A lone phenylalanine on a strand gives this site its character: an exposed aromatic ring in a patch otherwise rich in acids. The target is an HTH hxlR-type domain-containing protein from Alphaproteobacteria, and its family is best known for bacterial transcription regulators that bind DNA. The binder is a minibinder of 77 residues. The structures and binding effects described here are all predicted from models; none has been measured.

Target sequence: MGSEKGYGQYCPLAMASEMLGNKWTLLVIRELLDGSTSFNDIARGLPLASRSLLARRLRDLEENGLVKHRAGTRGKFGDYRLTEAGKALSSVVRAMAIWGQEWIGEEPSLKDIDVRFLMWDMRRNVKPASFLPDPFTVQFIFSDAPEGLTDHWLVFENNDVDLCYVDPGREIDVFVETDLRTMTRVWMGWRDLDDAVRDGSLDITGRDGIVKRSRDWLGLSGLSGISKRPLENRVGKAGST

Starting binder sequence: GLKEIEKKLEEIKKIFEKFVDSMNYKELVELKYEIRKQIRKTYRGREKSPEEYEEYEKIIEEYNEMLREIYKKIREQ

Computed backbone of the complex, before any changes:
């Protein structure tokens, strides 16, 4: 049996590290903490993880007592939920995220942006609001995204938000045209939205009453309130920039 | 300006009125893309000339009327 050996320590940090230290494991837990329950939704939050690796991580979490799995019917994986112990990792995952937001520089964070994760992250935190029409459709156009991934749609309907990779066939109320670096900086609170609009690096056009209130429906990452350390104190050296 | 945008609208309306019933899926998708591009340009023009707001809004509504028909035809393919 090819099980990886542990650290050989009783230390609770070492024991936790053996359980949580494999690639993707903490990000799977993040998806579950953020409300994903289906295999496909978890995979949308981890677009670079293979389906087989993701399945293995979920099985390991179930075997360790951090996840419960309710089997699906024909052709479906079913639902995943955190156990009480799994939910207790919320504070650990958040502490790591806060440290990353505070101490890791922008350049290493912006090096290899996956538009699919960016849009999935944004979908989760954008805010239906009573002033929006129902339905309300936003088209995002990313000038530097890979071929076939330049366009994404968020559809706000019935107090819910759906992310579409294929044209939903709806009238577009608002267009957001920008590059992935700019959108990520705005989303993470590293760049002010109005400044990006003012200098032309981010263009928002559409229904006047909605565009003027973009801060209210677009929102920001839940980590946007965490300020980065002064530039000279940041870690995570980018390559040649 | 508004004059250039109105000229472009008339060009697209001619193509739409003459050909939309005979367009295949690829042609409909290309026209849809072009119309959405023109809607974005029209909104940008509106922001630069607020005194002409209603004129720009009429142009946007005309484009959206064409898009609704294009979506219908795409669904019929």
């Amino acid at each position: 049996m090819g099980s990886e050996k542990g650290y050989g320590q009783y230390c609770p940090l070492a024991m936790a590290s053996e359980m949580l230290g494999n690639k993707w494991t903490l990000l799977v837990i993040r998806e579950l903490l953020d409300g994903s329950t289906s295999f496909n939704d978890i995979a949308r939050g981890l677009p670079l993880a293979s389906r087989s690796l993701l399945a293995r991580r979920l099985r390991d979490l179930e075997e360790n007592g951090l996840v419960k799995h309710r089997a699906g019917t024909r052709g479906k994986f079913g639902d995943y939920r955190l156990t009480e112990a799994g939910k207790a990792l919320s504070s650990v995952v958040r502490a790591m995220a806060i440290w990353g937001q505070e101490w890791i520089g922008e350049e290493p964070s912006l090096k290899d942006i996956d538009v699919r994760f960016l849009m999935w992250d944004m979908r989760r935190n954008v805010k239906p609001a009573s002033f929006l029409p129902d339905p309300f459709t936003v088209q995002f156009i990313f000038s530097d995204a890979p071929e076939g991934l330049t366009d994404h749609w968020l559809v706000f309907e019935n107090n819910d938000v759906d992310l579409c990779y294929v044209d939903p066939g709806r009238e577009i109320d608002v267009f957001v045209e920008t590059d992935l670096r700019t959108m990520t900086r705005v989303w993470m609170g590293w760049r002010d939205l109005d400044d990006a609009v003012r200098d032309g690096s981010l263009d928002i056009t559409g229904r006047d009453g909605i565009v003027k209130r973009s801060r209210d429906w677009l929102g920001l990452s839940g980590l946007s309130g965490i300020s980065k350390r002064p530039l000279e104190n940041r870690v995570g050296k980018a390559g040649s920039t | 300006g508004l004059k250039e945008i109105e000229k472009k609208l008339e060009e697209i309306k001619k193509i739409f009125e003459k050909f939309v019933d005979s367009m295949n899926y690829k042609e409909l998708v290309e026209l849809k893309y072009e119309i959405r591009k023109q809607i974005r340009k029209t909104y940008r023009g509106r922001e630069k000339s607020p005194e002409e707001y209603e004129e720009y809004e009429k142009i946007i509504e005309e484009y959206n009327e064409m898009l609704r028909e294009i979506y219908k035809k795409i669904r019929e393919q």

The phenylalanine is the target's F175. Around it lie the acids D167, E171, E177, D203 and D208, along with the small residues T205 and G206. In the starting model, helix 2 of the binder supplies most of the contacts. K32 and R36 reach D167, I39 and R40 cover F175, Y43 lies on T205 and G206, and R44 and R46 pair with acids further along. Helix 3 adds N64 and R68 near E171, and Y71 on G169. Each step below is compared with the reference, meaning the best design so far.

## Step 1: R40N

The single replacement R40N, midway along helix 2, sends computed binding far down. The reference remains the starting design. There, R40 packs against the target's I141 and F175 and forms a salt bridge with E177. N40 keeps only the contact with F175, and the binder settles in a different pose. Asparagine is shorter and uncharged, so it probably cannot replace an arginine that covers a hydrophobic surface and also pairs with an acid.

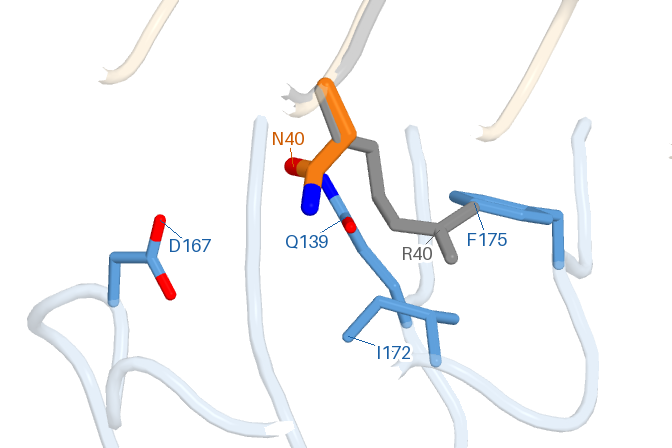
R40N, with the old side chain in gray, the new one in orange and the target's Q139, D167, I172 and F175 in blue. The close-ups each come from a single predicted structure, whose polar contacts are dashed; only those that persist from model to model count as bonds in the text.

## Step 2: E52L, E54D, L67V, Q77L

Four replacements are made together: E52L in the loop before helix 3, E54D at the start of that helix, L67V further along it and Q77L at the chain's end. The design comes out ahead in the prediction, and all four are carried forward. None of these positions has a steady contact with the target, before or after. The visible change is at Y71, which was not replaced: it now packs on the target's D167 and forms a hydrogen bond with it. The contacts do not show which replacement matters, or why.

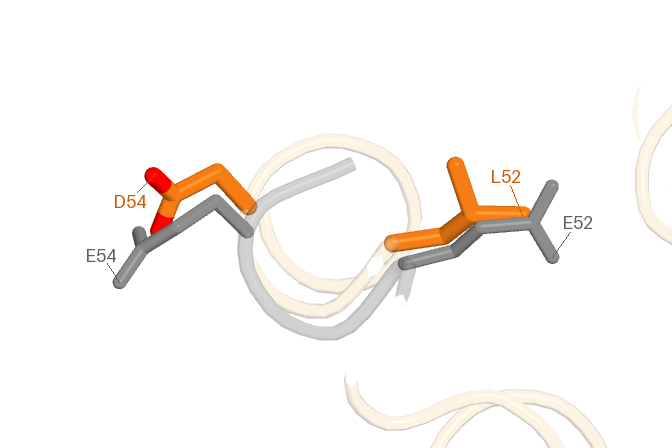
E52L and E54D, with no target residue close enough to be drawn.

## Step 3: R36L, Y43F, R44D, N64Q

This step combines R36L, Y43F and R44D on helix 2 with N64Q on helix 3. The variant scores far below the reference, which is kept. In the reference, R36 forms a salt bridge with the target's D167, a hydrogen bond to the backbone of R170, and packing contacts with I172 and F175. R44 pairs with E177 and D203, Y43 packs on T205 and G206, and N64 hydrogen-bonds to E171. The variant has no reliably predicted pose, so its own contacts cannot be read. A likely factor is charge, since two arginines that face acids are lost and one of them becomes an acid itself.

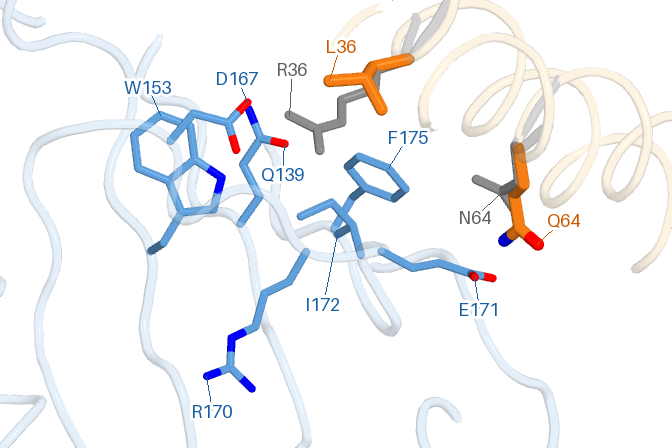
R36L and N64Q, the variant laid onto the earlier design's pose, with the target's Q139, W153, D167, R170, E171, I172 and F175.

## Step 4: N64D

N64D, alone in the middle of helix 3, comes out behind in the prediction, though not by a large margin. N64 is retained. It packs on the target's E171 and hydrogen-bonds to it. D64 still packs there, but the hydrogen bond is gone and two negative charges now sit close together. Nearby, the binder's E61 no longer crowds E171, yet this does not rescue the score. Repulsion between the two acids is the simplest explanation.

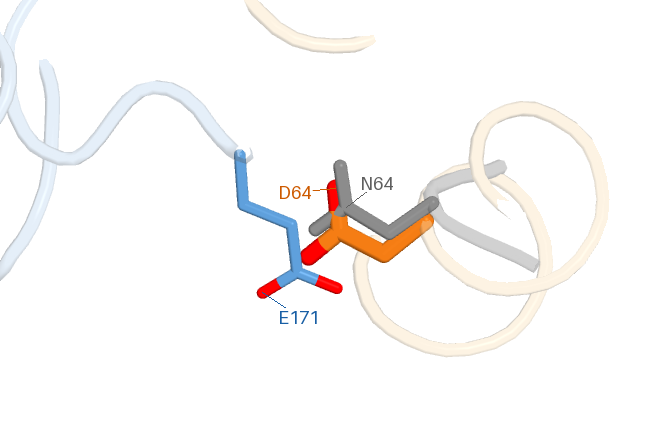
N64D beside the target's E171.

## Step 5: R36D, Y43Q, R44H, N64H

With R36D, Y43Q and R44H on helix 2 and N64H on helix 3, computed binding drops by a large amount. None of the four is adopted. The reference contacts at stake are those of R36 with the target's D167, R170, I172 and F175, of Y43 with T205 and G206, of R44 with E177 and D203, and of N64 with E171. The model gives no dependable placement for the variant, so the replacements cannot be judged one by one. R36D would set an acid where the reference has a base facing D167, which probably contributes.

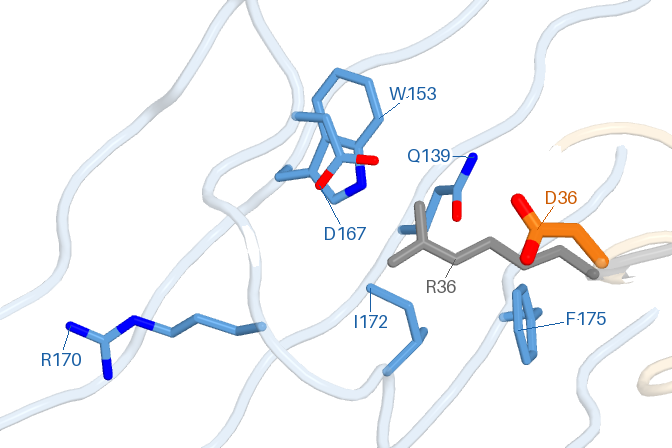
R36D, the variant laid onto the earlier design's pose, with the target's Q139, W153, D167, R170, I172 and F175.

## Step 6: K32R, Y43E, R46S, N64V

K32R, Y43E and R46S fall along helix 2, and N64V on helix 3. Together they score far below the reference, which does not change. K32 pairs with the target's D167 in the reference, and Y43 packs on T205 and G206. R46 packs on D208 and hydrogen-bonds to the backbone of G206, while N64 contacts E171. No trustworthy pose emerges for the variant. K32R at least preserves the positive charge; R46S and Y43E make the binder more negative near an acidic surface, a plausible part of the loss.

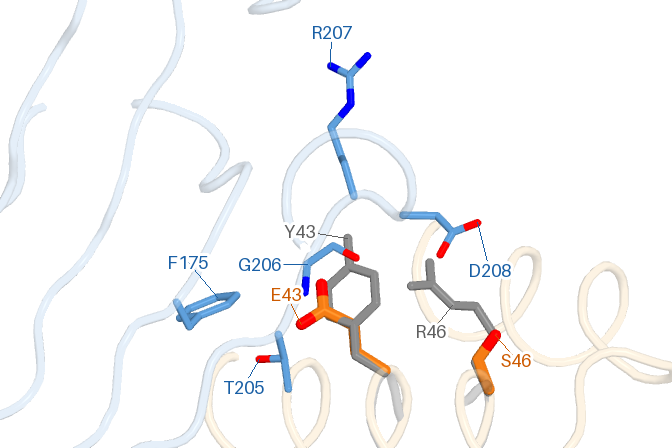
Y43E and R46S, the variant laid onto the earlier design's pose, with the target's F175, T205, G206, R207 and D208.

## Step 7: K32W, R68E

K32W on helix 2 and R68E on helix 3 are tried as a pair, and the result is far behind in the prediction. K32 and R68 both stay. Each forms a salt bridge in the reference, K32 with the target's D167 and R68 with E171. The variant's pose is too uncertain to show what W32 or E68 would touch. Both replacements remove a positive charge that faces an acid, which probably hurts, but the pair leaves their shares unknown.

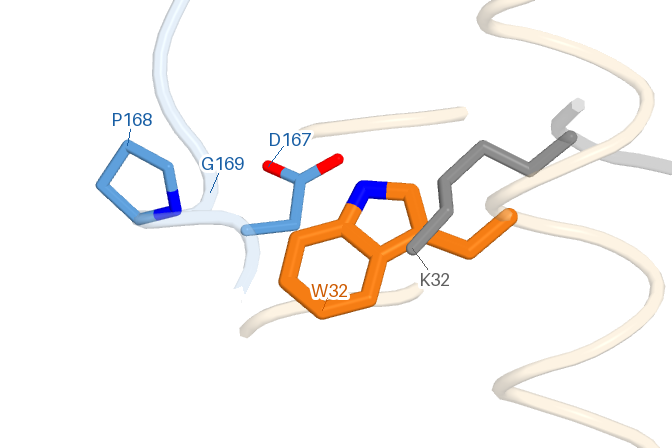
K32W, with the target's D167, P168 and G169.

## Step 8: R36K, I39E, Y43R, R44M

All four replacements, R36K, I39E, Y43R and R44M, lie on helix 2, and computed binding goes far down. The reference carries on without them. It has I39 packed on the target's F175, between R36, which reaches D167 and R170, and R44, which pairs with E177 and D203; Y43 covers T205 and G206. The variant again lacks a believable pose. I39E would put a charged side chain against an aromatic ring, a likely source of trouble, though not one this group can isolate.

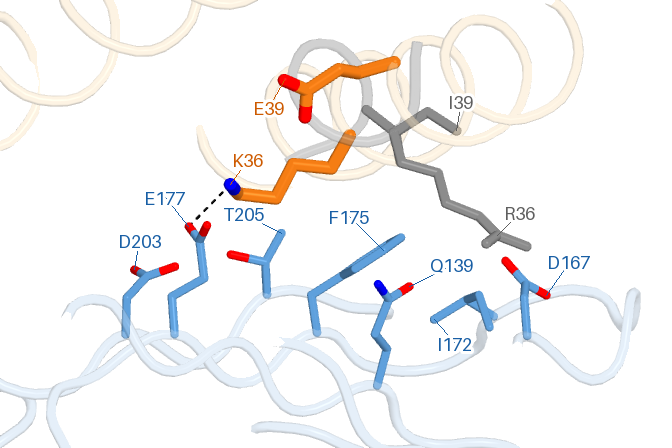
R36K and I39E, with the target's Q139, D167, I172, F175, E177, D203 and T205.

## Step 9: Y71F

The single replacement Y71F, near the end of helix 3, scores above the reference and becomes part of it. Y71 packs on the target's D167 and G169 and also hydrogen-bonds to D167. F71 keeps the packing and gives up the hydrogen bond. The two side chains differ only by a hydroxyl group, so the ring seems to be what counts here; the hydrogen bond may not repay the cost of burying a polar group.

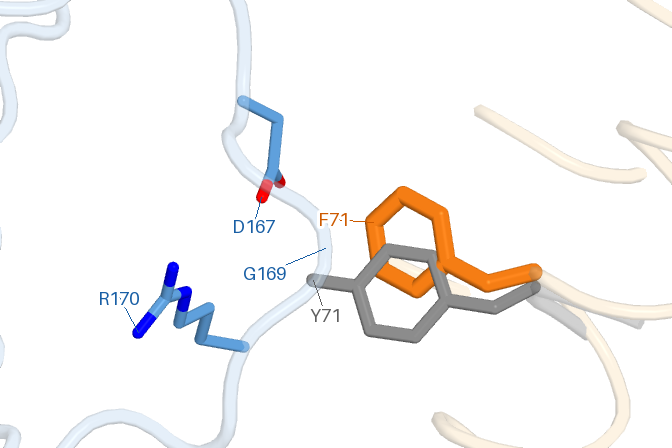
Y71F, with the target's D167, G169 and R170.

## Step 10: R36K

R36K, seen earlier in a group, is now made alone on helix 2. The variant comes out far behind in the prediction, and R36 is kept. In the reference this arginine pairs with the target's D167, hydrogen-bonds to the backbone of R170 and packs on I172 and F175. With lysine there, no secure pose is found, even though the positive charge remains. Charge alone therefore appears insufficient: arginine's broader, flatter end group can serve several partners at once, and lysine's single amine is less able to.

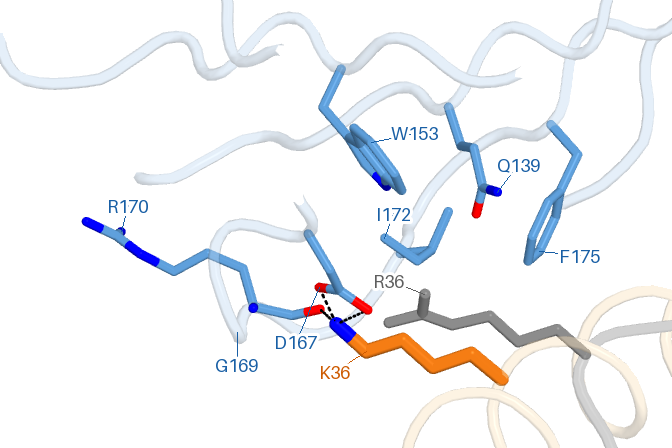
R36K, with the target's Q139, W153, D167, G169, R170, I172 and F175.

## Step 11: K32R, R36E, I39W, Y43S

K32R, R36E, I39W and Y43S together change much of helix 2, and the variant scores far below the reference, which is unchanged. This time the pose can be read, and it has shifted. R32 keeps the salt bridge with the target's D167. E36 touches only F175, having lost D167 and the backbone of R170. W39 spreads over F175, T205 and G206, while S43 retains only T205. Elsewhere, the hydrogen bonds from R46 to G206 and from N64 to E171 disappear. The added tryptophan contact does not make up for these losses, among which the reversed charge at position 36 is a likely contributor.

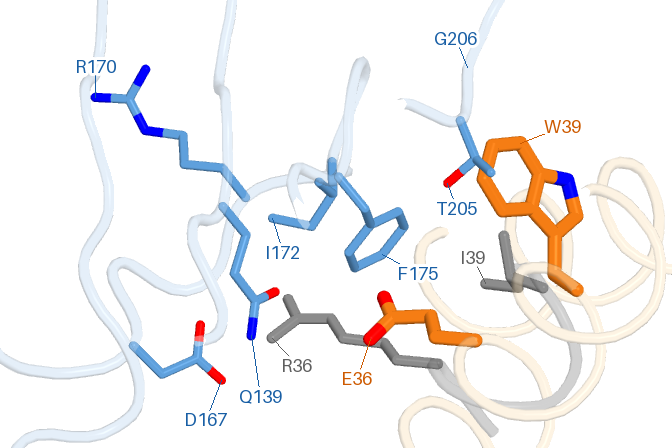
R36E and I39W, with the target's Q139, D167, R170, I172, F175, T205 and G206.

## Step 12: K32R, R44F, R46M, F71K

Three replacements on helix 2, K32R, R44F and R46M, join F71K on helix 3. Computed binding falls a long way, and none of them is taken up. In the reference R44 pairs with the target's D203, R46 hydrogen-bonds to the backbone of G206, and F71 packs on D167 and G169. The variant's pose cannot be relied on. R44F and R46M replace two charged side chains with hydrophobic ones on an acidic, polar stretch, which may account for part of the drop.

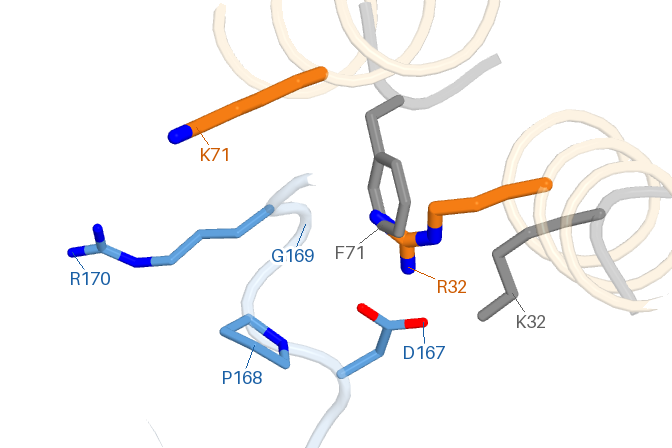
F71K and K32R, with the target's D167, P168, G169 and R170.

## Step 13: I39F, F71A

I39F on helix 2 is paired with F71A on helix 3, and the design comes out far behind in the prediction. Both original residues remain. I39 packs on the target's F175, and F71 on D167 and G169. No firm pose is predicted for the variant. F71A removes nearly all of a side chain that packs on the target, so lost packing is a fair guess, but the effect of I39F cannot be separated from it here.

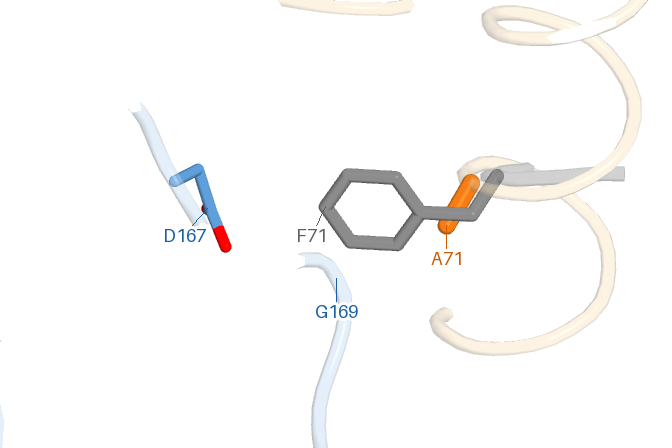
F71A, the variant laid onto the earlier design's pose, with the target's D167 and G169.

## Step 14: K32R, F71V

K32R on helix 2 and F71V on helix 3 bring computed binding down, by less than the step before. The reference keeps K32 and F71. R32 holds the salt bridge with the target's D167 and also packs on it, so nothing is visibly lost at that position. V71 still packs on G169 but no longer on D167. Valine is smaller than phenylalanine and has no ring, which probably explains the thinner packing.

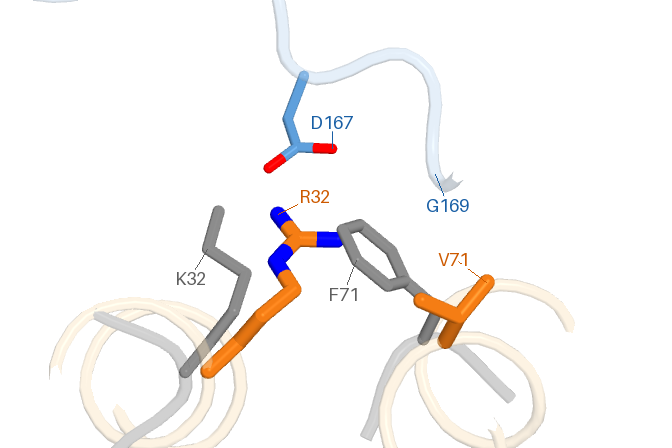
K32R and F71V, with the target's D167 and G169.

## Step 15: E47R, R68K

E47R near the end of helix 2 and R68K on helix 3 are made together, and the variant scores above the reference. Both are carried forward. E47 sits close to the target's D208, an acid near an acid. R47 instead forms a salt bridge with D203 and a hydrogen bond to the backbone of I204. K68, by contrast, loses the salt bridge R68 had with E171 and has no steady contact. The reversed charge at position 47 is the likelier source of the gain, although the two were not tested apart.

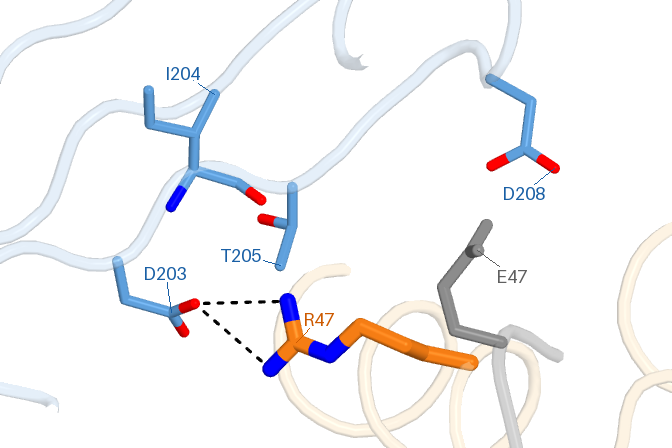
E47R, with the target's D203, I204, T205 and D208.

## Step 16: F71A

F71A, now made alone on helix 3, comes out plainly behind in the prediction, and F71 stays. The phenylalanine packs on the target's D167 and G169; A71 has only a marginal contact with G169. The binder's K32 also loses its packing on D167. Alanine is probably too small to fill the space the ring occupied.

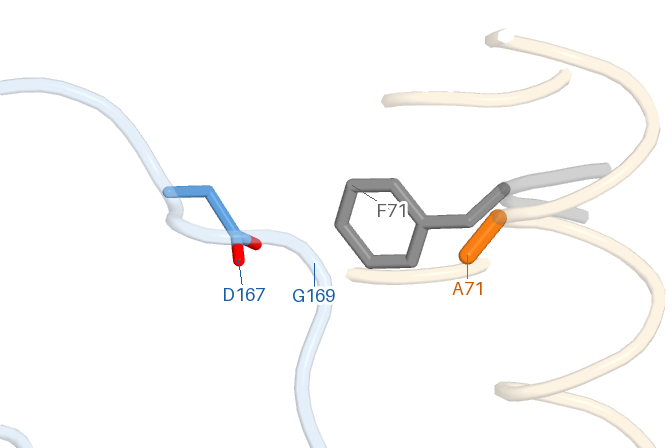
F71A, with the target's D167 and G169.

## The design that leads

The best design is the one reached at step 15. It differs from the start by E47R, E52L, E54D, L67V, R68K, Y71F and Q77L, and its computed binding is far above that of the starting design, with a confidently predicted interface.

Final binder sequence: GLKEIEKKLEEIKKIFEKFVDSMNYKELVELKYEIRKQIRKTYRGRRKSPELYDEYEKIIEEYNEMVKEIFKKIREL

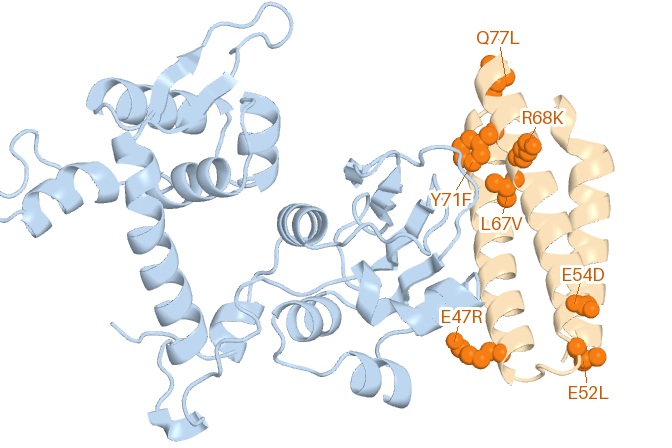
The whole final complex, target in pale blue and binder in pale orange, with the side chains that differ from the start as orange spheres.

## What this target wants from a binder

The predictions favor a helix rich in arginine laid across F175 and its acidic surroundings. The clearest demands are at positions 36 and 40. Arginine at 36 serves D167, the backbone of R170 and F175 together, and even lysine alone is predicted to be far worse. Arginine at 40 covers I141 and F175 while pairing with E177, and asparagine is a poor substitute.

Position 71 favors a flat aromatic side chain without a hydroxyl: phenylalanine is predicted to do better than tyrosine, and alanine worse. Position 64 favors asparagine over aspartate, which meets E171 with like charge.

Other lessons carry more doubt, because the replacements came in groups. A positive residue at 47, facing D203, looks favorable. Keeping I39 on F175, Y43 on T205 and G206, and arginines at 44 and 46 is the safer course, since every group that altered them fell far behind. At 32, arginine keeps the salt bridge with D167 but never appeared in a design that came out ahead, so lysine remains the choice. The salt bridge from position 68 to E171 seems dispensable, as its loss accompanied a gain.

Above all, the predictions advise against placing acids opposite D167, E171, E177, D203 or D208, and against trimming the side chains that cover F175 and G169.